Designing a nanobody against a putative bacterial antidote protein

The target was a putative addiction module antidote protein from bacteria, or possibly one domain of it. The site was a mostly helical surface with both aromatic and charged side chains.

Target sequence: MNVTTKHDDWLSEQLKDANFAAEYLNAASEDDDPKTYLTALRKVVDARGGMASTAEKAHLSRETLYRTLSTRGNPTIRTLNAVLKATGLKFAVTAH

Starting nanobody: QVQLQESGGGLVQAGGSLRLSCTTSGRTSSLKAMSWFRQAPGEEREFVGAIRLSSGFTYYADSVKGRFTISRDNAKNTFYLQMNSLKTEDTAVYYCAATSKSPFEPDEKSFDYWGQGTQVTVSS

The predicted pose of the binder on its target:
């Protein structure tokens, strides 16, 4: 077992809803550590099609996507936009 | 230091409604989310729902979705849990919780501040 909890299963299901996924990423972006955002983005990708499908839609190899979204990754703005688009999301900037 | 105080618990018949209040005080300007949790006897504490303070976005556990609504009154520093169509399985001690942390998650470990709880009992 089974360190995975019911909360992890619940979260994965909620992330299938685009509005929830967007708010989840927005919350992660409030952390000063950018690795928090990358971790949240991996969870969104996993819930919304998986790495293989996302890589295909973003025109990246699977290996490149894994590396780019890892804790050592630093995705370009182009790559981030492609990943978000592949998962049904887009950037928006708010004043608040 | 944030203080949380729940009120509004009590006995209600199945199918009925009840509104819980959570009043906040202290250094509340750093808070990013408020949540309700509940615990029935012999069970683990269970997430009920949350509100993200920057956006007002609310989300709920599947077991209460469509029946419970979280709202807030900033003028009174108060958050509410409106519980409709109550069932006997909703019987529990309800806790208000708050956090200044990110990322925002529905896990009780994400919440730093807790009230003492208020009992809700739903009779058939």
């Amino acid at each position: 077992m089974n360190v995975t909890t019911k909360h992890d299963d619940w979260l994965s299901e909620q992330l299938k809803d685009a509005n929830f996924a967007a708010e989840y990423l927005n919350a992660a972006s409030e952390d000063d550590d950018p690795k928090t955002y990358l971790t949240a983005l991996r969870k969104v990708v996993d819930a919304r099609g998986g790495m293989a499908s996302t890589a295909e839609k973003a025109h990246l190899s699977r290996e490149t996507l894994y590396r780019t979204l890892s804790t050592r990754g630093n995705p370009t703005i182009r790559t981030l936009n492609a990943v978000l688009k592949a998962t049904g999301l887009k950037f928006a900037v708010t004043a608040h | 230091q944030v203080q949380l105080q729940e009120s509004g618990g009590g006995l209600v018949q199945a199918g009925g409604s009840l509104r819980l209040s959570c009043t906040t005080s202290g250094r509340t300007s750093s808070l990013k989310a408020m949540s309700w949790f509940r615990q029935a006897p012999g069970e683990e504490r269970e997430f009920v729902g949350a509100i993200r303070l920057s956006s007002g976005f609310t989300y709920y556990a599947d077991s209460v979705k469509g029946r419970f609504t979280i709202s807030r009154d900033n003028a009174k520093n108060t958050f509410y849990l409106q519980m409709n169509s109550l069932k006997t399985e909703d019987t529990a001690v309800y806790y208000c919780a708050a956090t200044s942390k990110s990322p925002f998650e529905p896990d009780e470990k994400s919440f730093d501040y807790w009230g003492q709880g208020t009992q809700v009992t739903v009779s058939s």

All structures were predicted, and all outcomes were computed from their interfaces rather than measured. Numbering runs sequentially along each chain, and every change was made in the binder.

The starting nanobody was the first working design. In its CDR2 loop, R52 formed salt bridges with target E23 and E30, while F57 and Y59 lay against target F20. Its CDR3 loop reached target W10, A27, A28, T36 and K43.

Trial 1, S55→N/F57→I, gave a much poorer predicted binder. S55 had hydrogen-bonded to target E23, and F57 had covered target N19, F20 and E23. Branched isoleucine may fit there less well than a flat ring, but the variant could not be placed reliably, leaving its contacts unknown.

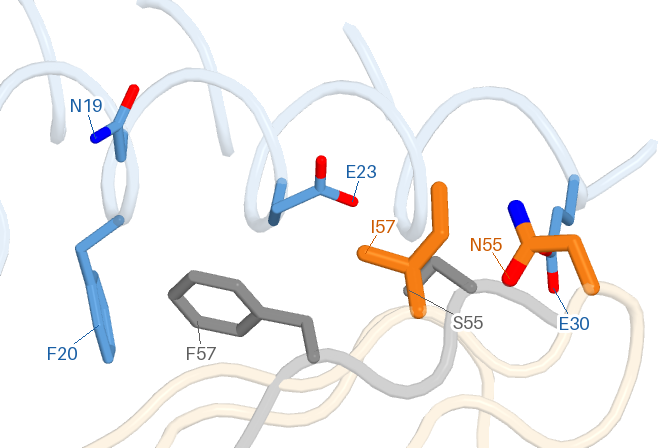
S55→N and F57→I near target N19, F20 and E23, with old side chains gray, new ones orange and target residues blue. The close-ups each come from a single predicted structure, whose polar contacts are dashed; only those that persist from model to model count as bonds in the text.

In trial 2, R52→V/P103→T decreased predicted affinity. Valine cannot make arginine's salt bridges, and P103 had rested on target A28 and T36. No dependable pose emerged to show which change mattered.

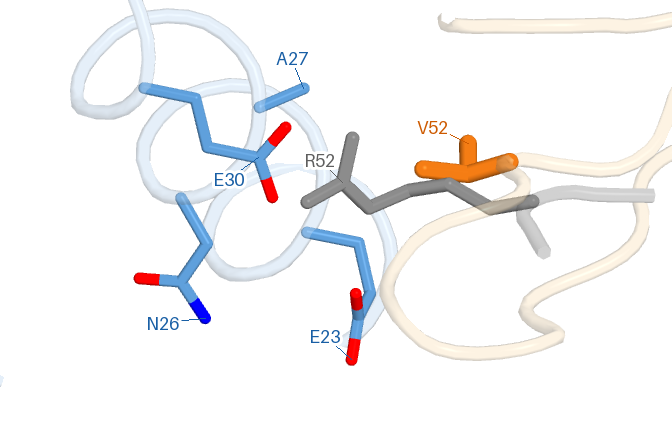
R52→V beside target E23, N26, A27 and E30.

Trial 3, F104→L/E105→G/K109→E, left predicted affinity about level and was not kept. Position 104 let go of target A27, the salt bridge from E105 to target K43 vanished, and position 109 stayed off the interface. Binder D107 gained a hydrogen bond to target H7, so the lost contacts were perhaps either minor or offset.

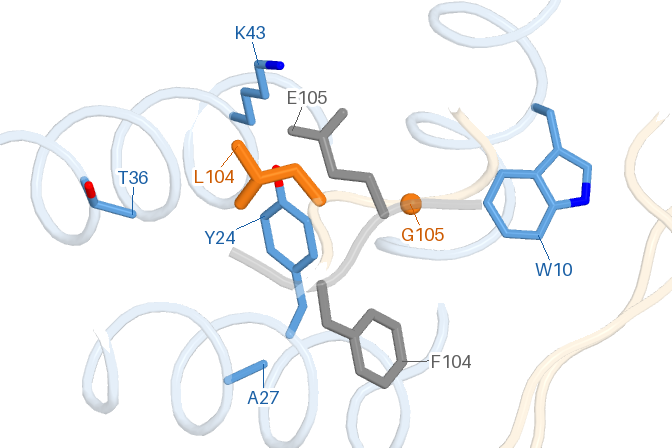
F104→L and E105→G with target W10, A27 and K43.

Trial 4, S102→F/D107→N, was comparable by the score and was also set aside. Position 102 traded a hydrogen bond to the backbone of target A27 for packing against target A27, D31 and T36. N107 settled against target H7, while framework F47 left target W10.

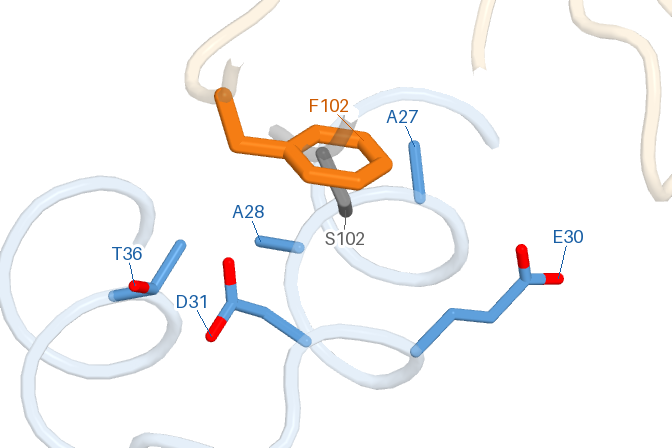
S102→F near target A27, D31 and T36.

In trial 5, S54→F/S55→D/Y59→F was predicted to bind far more weakly. Y59 had lain against target W10 and F20, and S55 had bonded to target E23. An aspartate beside that glutamate could be repelled, although the new pose was too uncertain to confirm this.

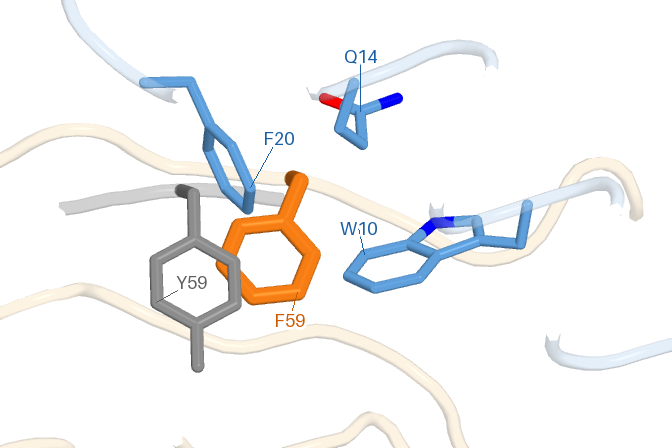
Y59→F with target W10, Q14 and F20.

Trial 6, R52→L/F57→R, was far inferior by the score. It removed both the charge paired with target E23 and E30 and the ring against target F20. An arginine at 57 apparently could not compensate, and no reliable placement resulted.

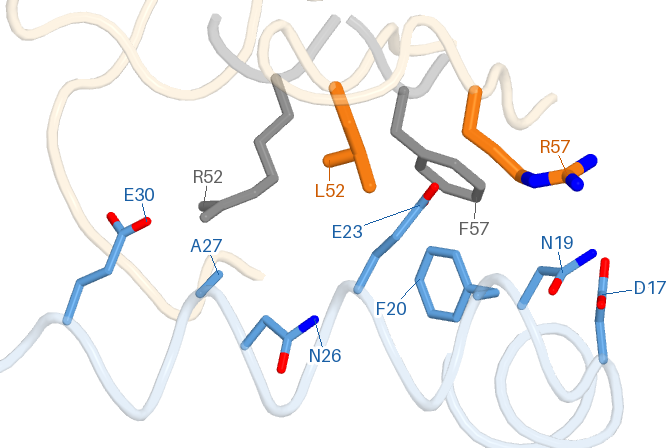
R52→L and F57→R near target F20, E23 and E30.

With F57→L/S102→P in trial 7, predicted affinity fell sharply. The new contacts were unresolved. Leucine keeps the hydrophobicity of F57 but not its shape, and proline may have constrained the loop where S102 had bonded to target A27.

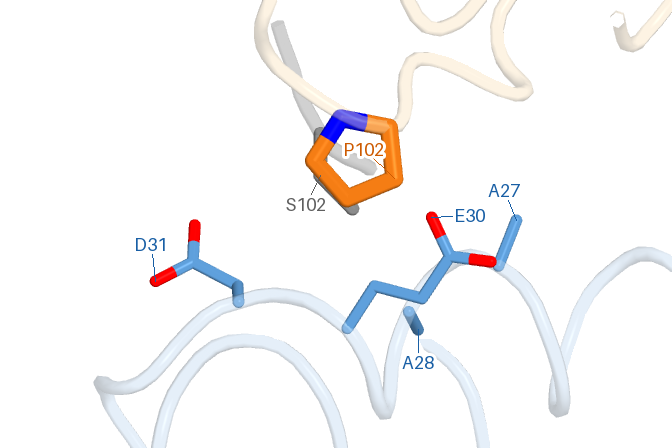
S102→P beside target A27, A28, E30 and D31.

Trial 8, K32→V/F57→Y/S102→T, was expected to reduce affinity. K32 had only grazed target E30, and the other changes added just a hydroxyl and a methyl at contacting positions. Even so, the pose became uncertain, so contacts could not identify the cause.

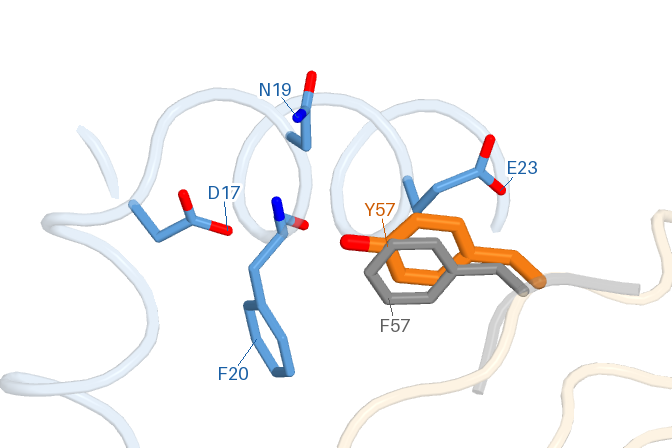
F57→Y with target D17, N19, F20 and E23.

Trial 9, S102→N/E105→T, gave a much better predicted binder and became the working design. The hydrogen bond to target A27 and salt bridge to target K43 gave way to glancing contacts, N102 with target H7 and T105 with target H7 and W10. The nanobody shifted, taking its F47 off target W10 and bringing its F104 against target F20, E23 and Y24. That new packing by an unchanged residue plausibly explains the gain.

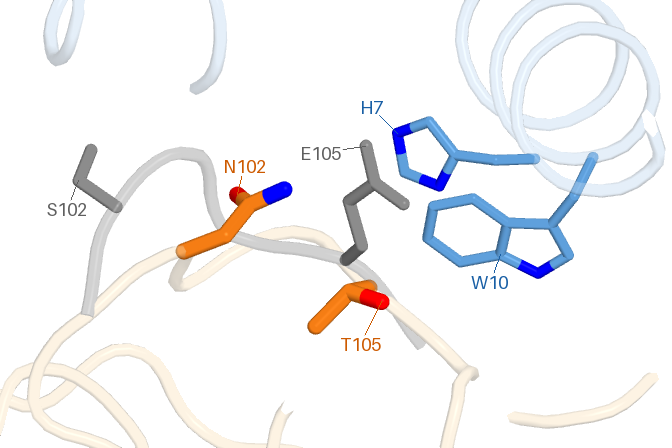
S102→N and E105→T near target H7 and W10, with the earlier binder overlaid on this trial's pose.

In trial 10, R52→Y/F104→Y/P106→N was predicted to bind more weakly than the new working design. Y52 offered a hydrogen bond to target E30 in place of salt bridges, and Y104 kept the same partners as F104. New hydrogen bonds from N106 to target H7 and from S54 to target E30 were apparently not enough. Lost charge pairing or a partly buried hydroxyl at 104 may have been the cost.

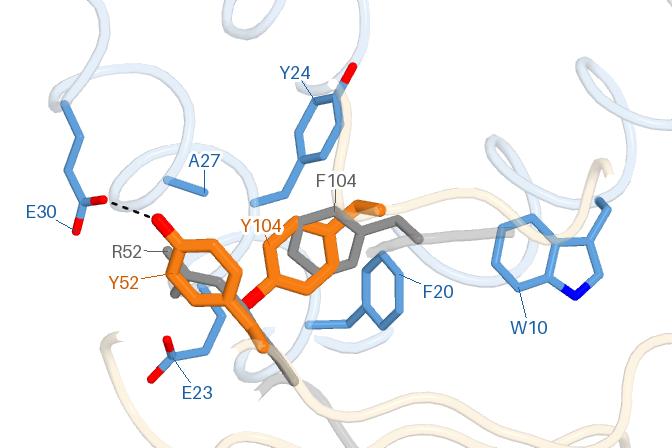
R52→Y and F104→Y among target F20, E23, Y24, A27 and E30.

Trial 11, R52→F/Y59→F/F104→W, greatly decreased predicted affinity. The pose shifted, with F52 occupying the patch formed by target F20, E23, Y24 and A27, while W104 merely brushed target Y24. The salt bridges from 52 were gone, and position 59 lost target W10. Tryptophan may have been too bulky for the patch.

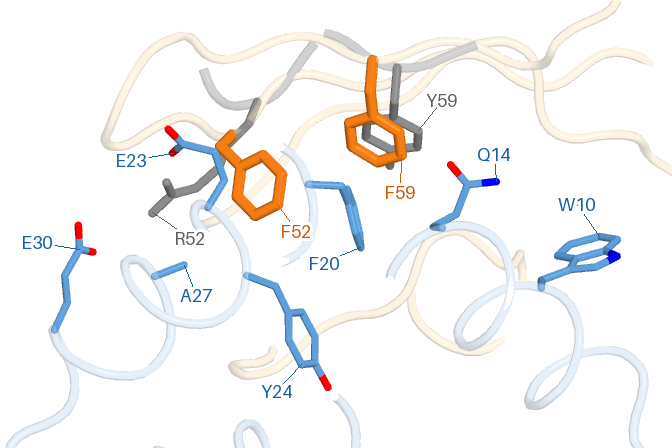
R52→F and Y59→F with target W10, F20, E23 and Y24.

Trial 12, S100→R/P106→D, was expected to enhance affinity, and both changes were carried forward. D106 preserved proline's packing on target W10 and added a hydrogen bond to target H7, against which binder D107 now also rested. A carboxylate is a good acceptor for a histidine hydrogen bond. R100 made no lasting contact, though an indirect contribution cannot be excluded.

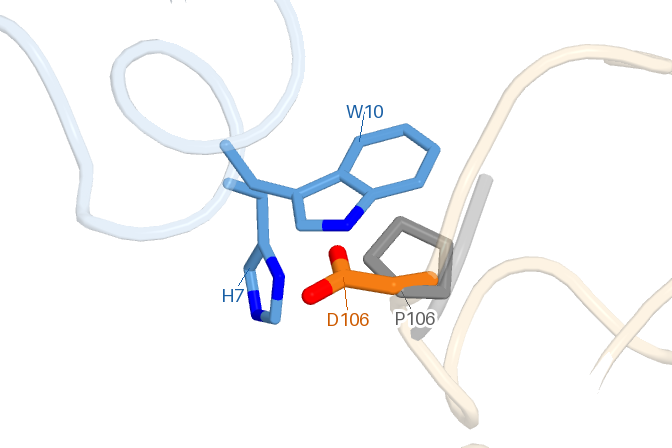
P106→D beside target H7 and W10.

In trial 13, F104→L/D106→P/S110→Y was inferior by the score. L104 stayed on target F20, E23 and Y24 but lost target A27, and Y110 lay off the interface. Proline gave up the hydrogen bond to target H7, and the one that binder D107 made instead may have been an incomplete substitute.

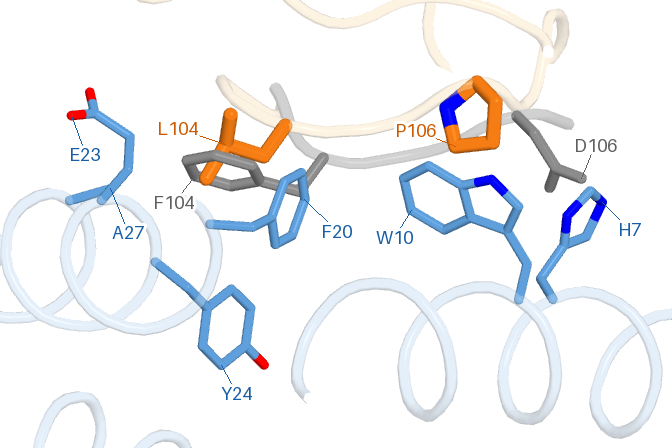
F104→L and D106→P with target H7, W10, F20, Y24 and A27.

Trial 14, F57→R/F104→L/D107→E, produced a far poorer predicted binder. F57 and F104 had both lain on target F20, and D107 on target H7. No trustworthy pose remained, but losing both rings while adding a charge beside a hydrophobic surface was probably costly.

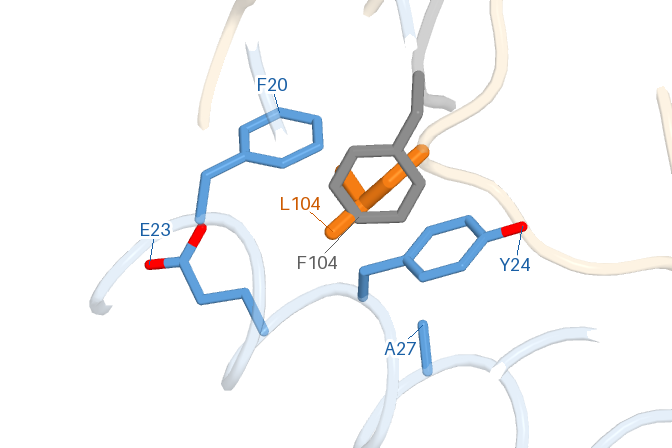
F104→L near target F20, E23, Y24 and A27.

Trial 15, F57→Y/Y59→Q/D106→S, was expected to reduce affinity severely. The original side chains had together covered target H7, W10 and F20, and their replacements could not be located with confidence. Flexible, polar glutamine seems an unlikely substitute for a ring against aromatic partners.

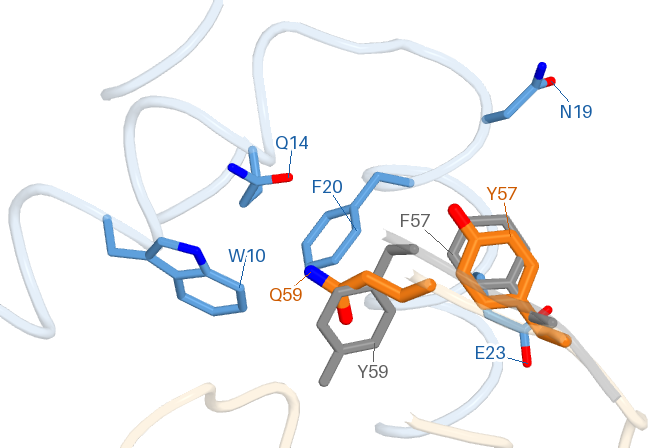
F57→Y and Y59→Q with target W10, N19, F20 and E23.

In trial 16, R52→K/D106→S was predicted to bind much more weakly. Lysine held the salt bridge to target E23 but lost target E30 and A27, perhaps because it lacks arginine's broad, flat tip. Serine still touched target W10 but no longer bonded to target H7.

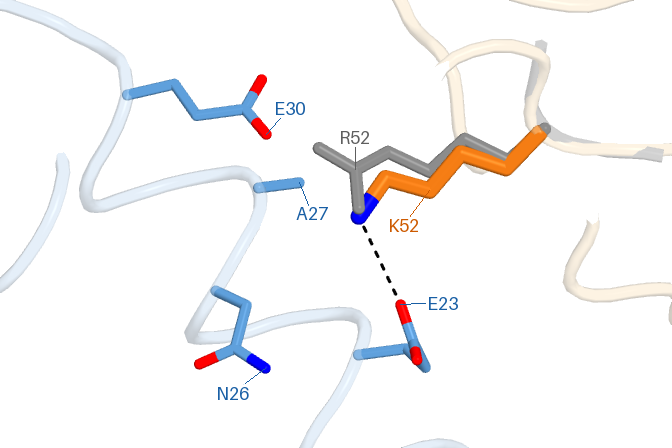
R52→K beside target E23, A27 and E30.

With R52→H/P103→L/F104→L in trial 17, predicted affinity increased, and all three changes were kept. H52 stayed on target A27 without the salt bridges, L103 grazed target Y24, and L104 retained target F20, E23, Y24 and A27. Elsewhere, framework E44 gained a salt bridge to target K6, S54 a hydrogen bond to target E30, and N102 packing on target A27. These gains may have outweighed the losses, which included the bond from S55 to target E23 and the contact of F57 with target N19.

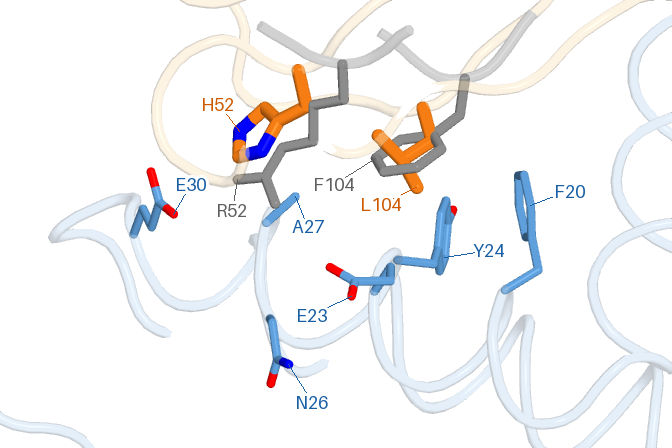
R52→H and F104→L among target F20, E23, Y24, A27 and E30.

This was the best design overall, a far better predicted binder than the start, with a confidently modelled interface. It carried R52→H/S100→R/S102→N/P103→L/F104→L/E105→T/P106→D.

Final sequence: QVQLQESGGGLVQAGGSLRLSCTTSGRTSSLKAMSWFRQAPGEEREFVGAIHLSSGFTYYADSVKGRFTISRDNAKNTFYLQMNSLKTEDTAVYYCAATRKNLLTDDEKSFDYWGQGTQVTVSS

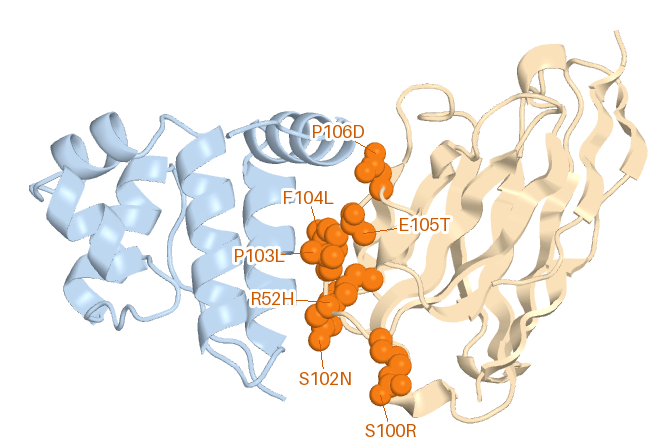
The final complex, with the target pale blue, the binder pale orange and side chains that differ from the start as orange spheres.

The predictions favor a binder that covers the target's aromatic surface and makes polar contacts around it. At binder position 104, they favor leucine or phenylalanine against target F20, E23, Y24 and A27, supported by binder F57 on target F20 and binder Y59 on target W10 and F20. Aspartate at 106 appears to suit target H7 and W10, while binder S54, E44 and D107 meet target E30, K6 and H7, respectively. Binder N102 and T105 together accompanied the preferred pose. Position 52 did best as arginine or, alongside leucines at 103 and 104, as histidine, so its salt bridges were not indispensable.

The predictions disfavored every design that replaced binder F57 or Y59, enlarged the ring at 104, or put serine at 106. Because changes always came in groups, these preferences are inferences about each position in its context.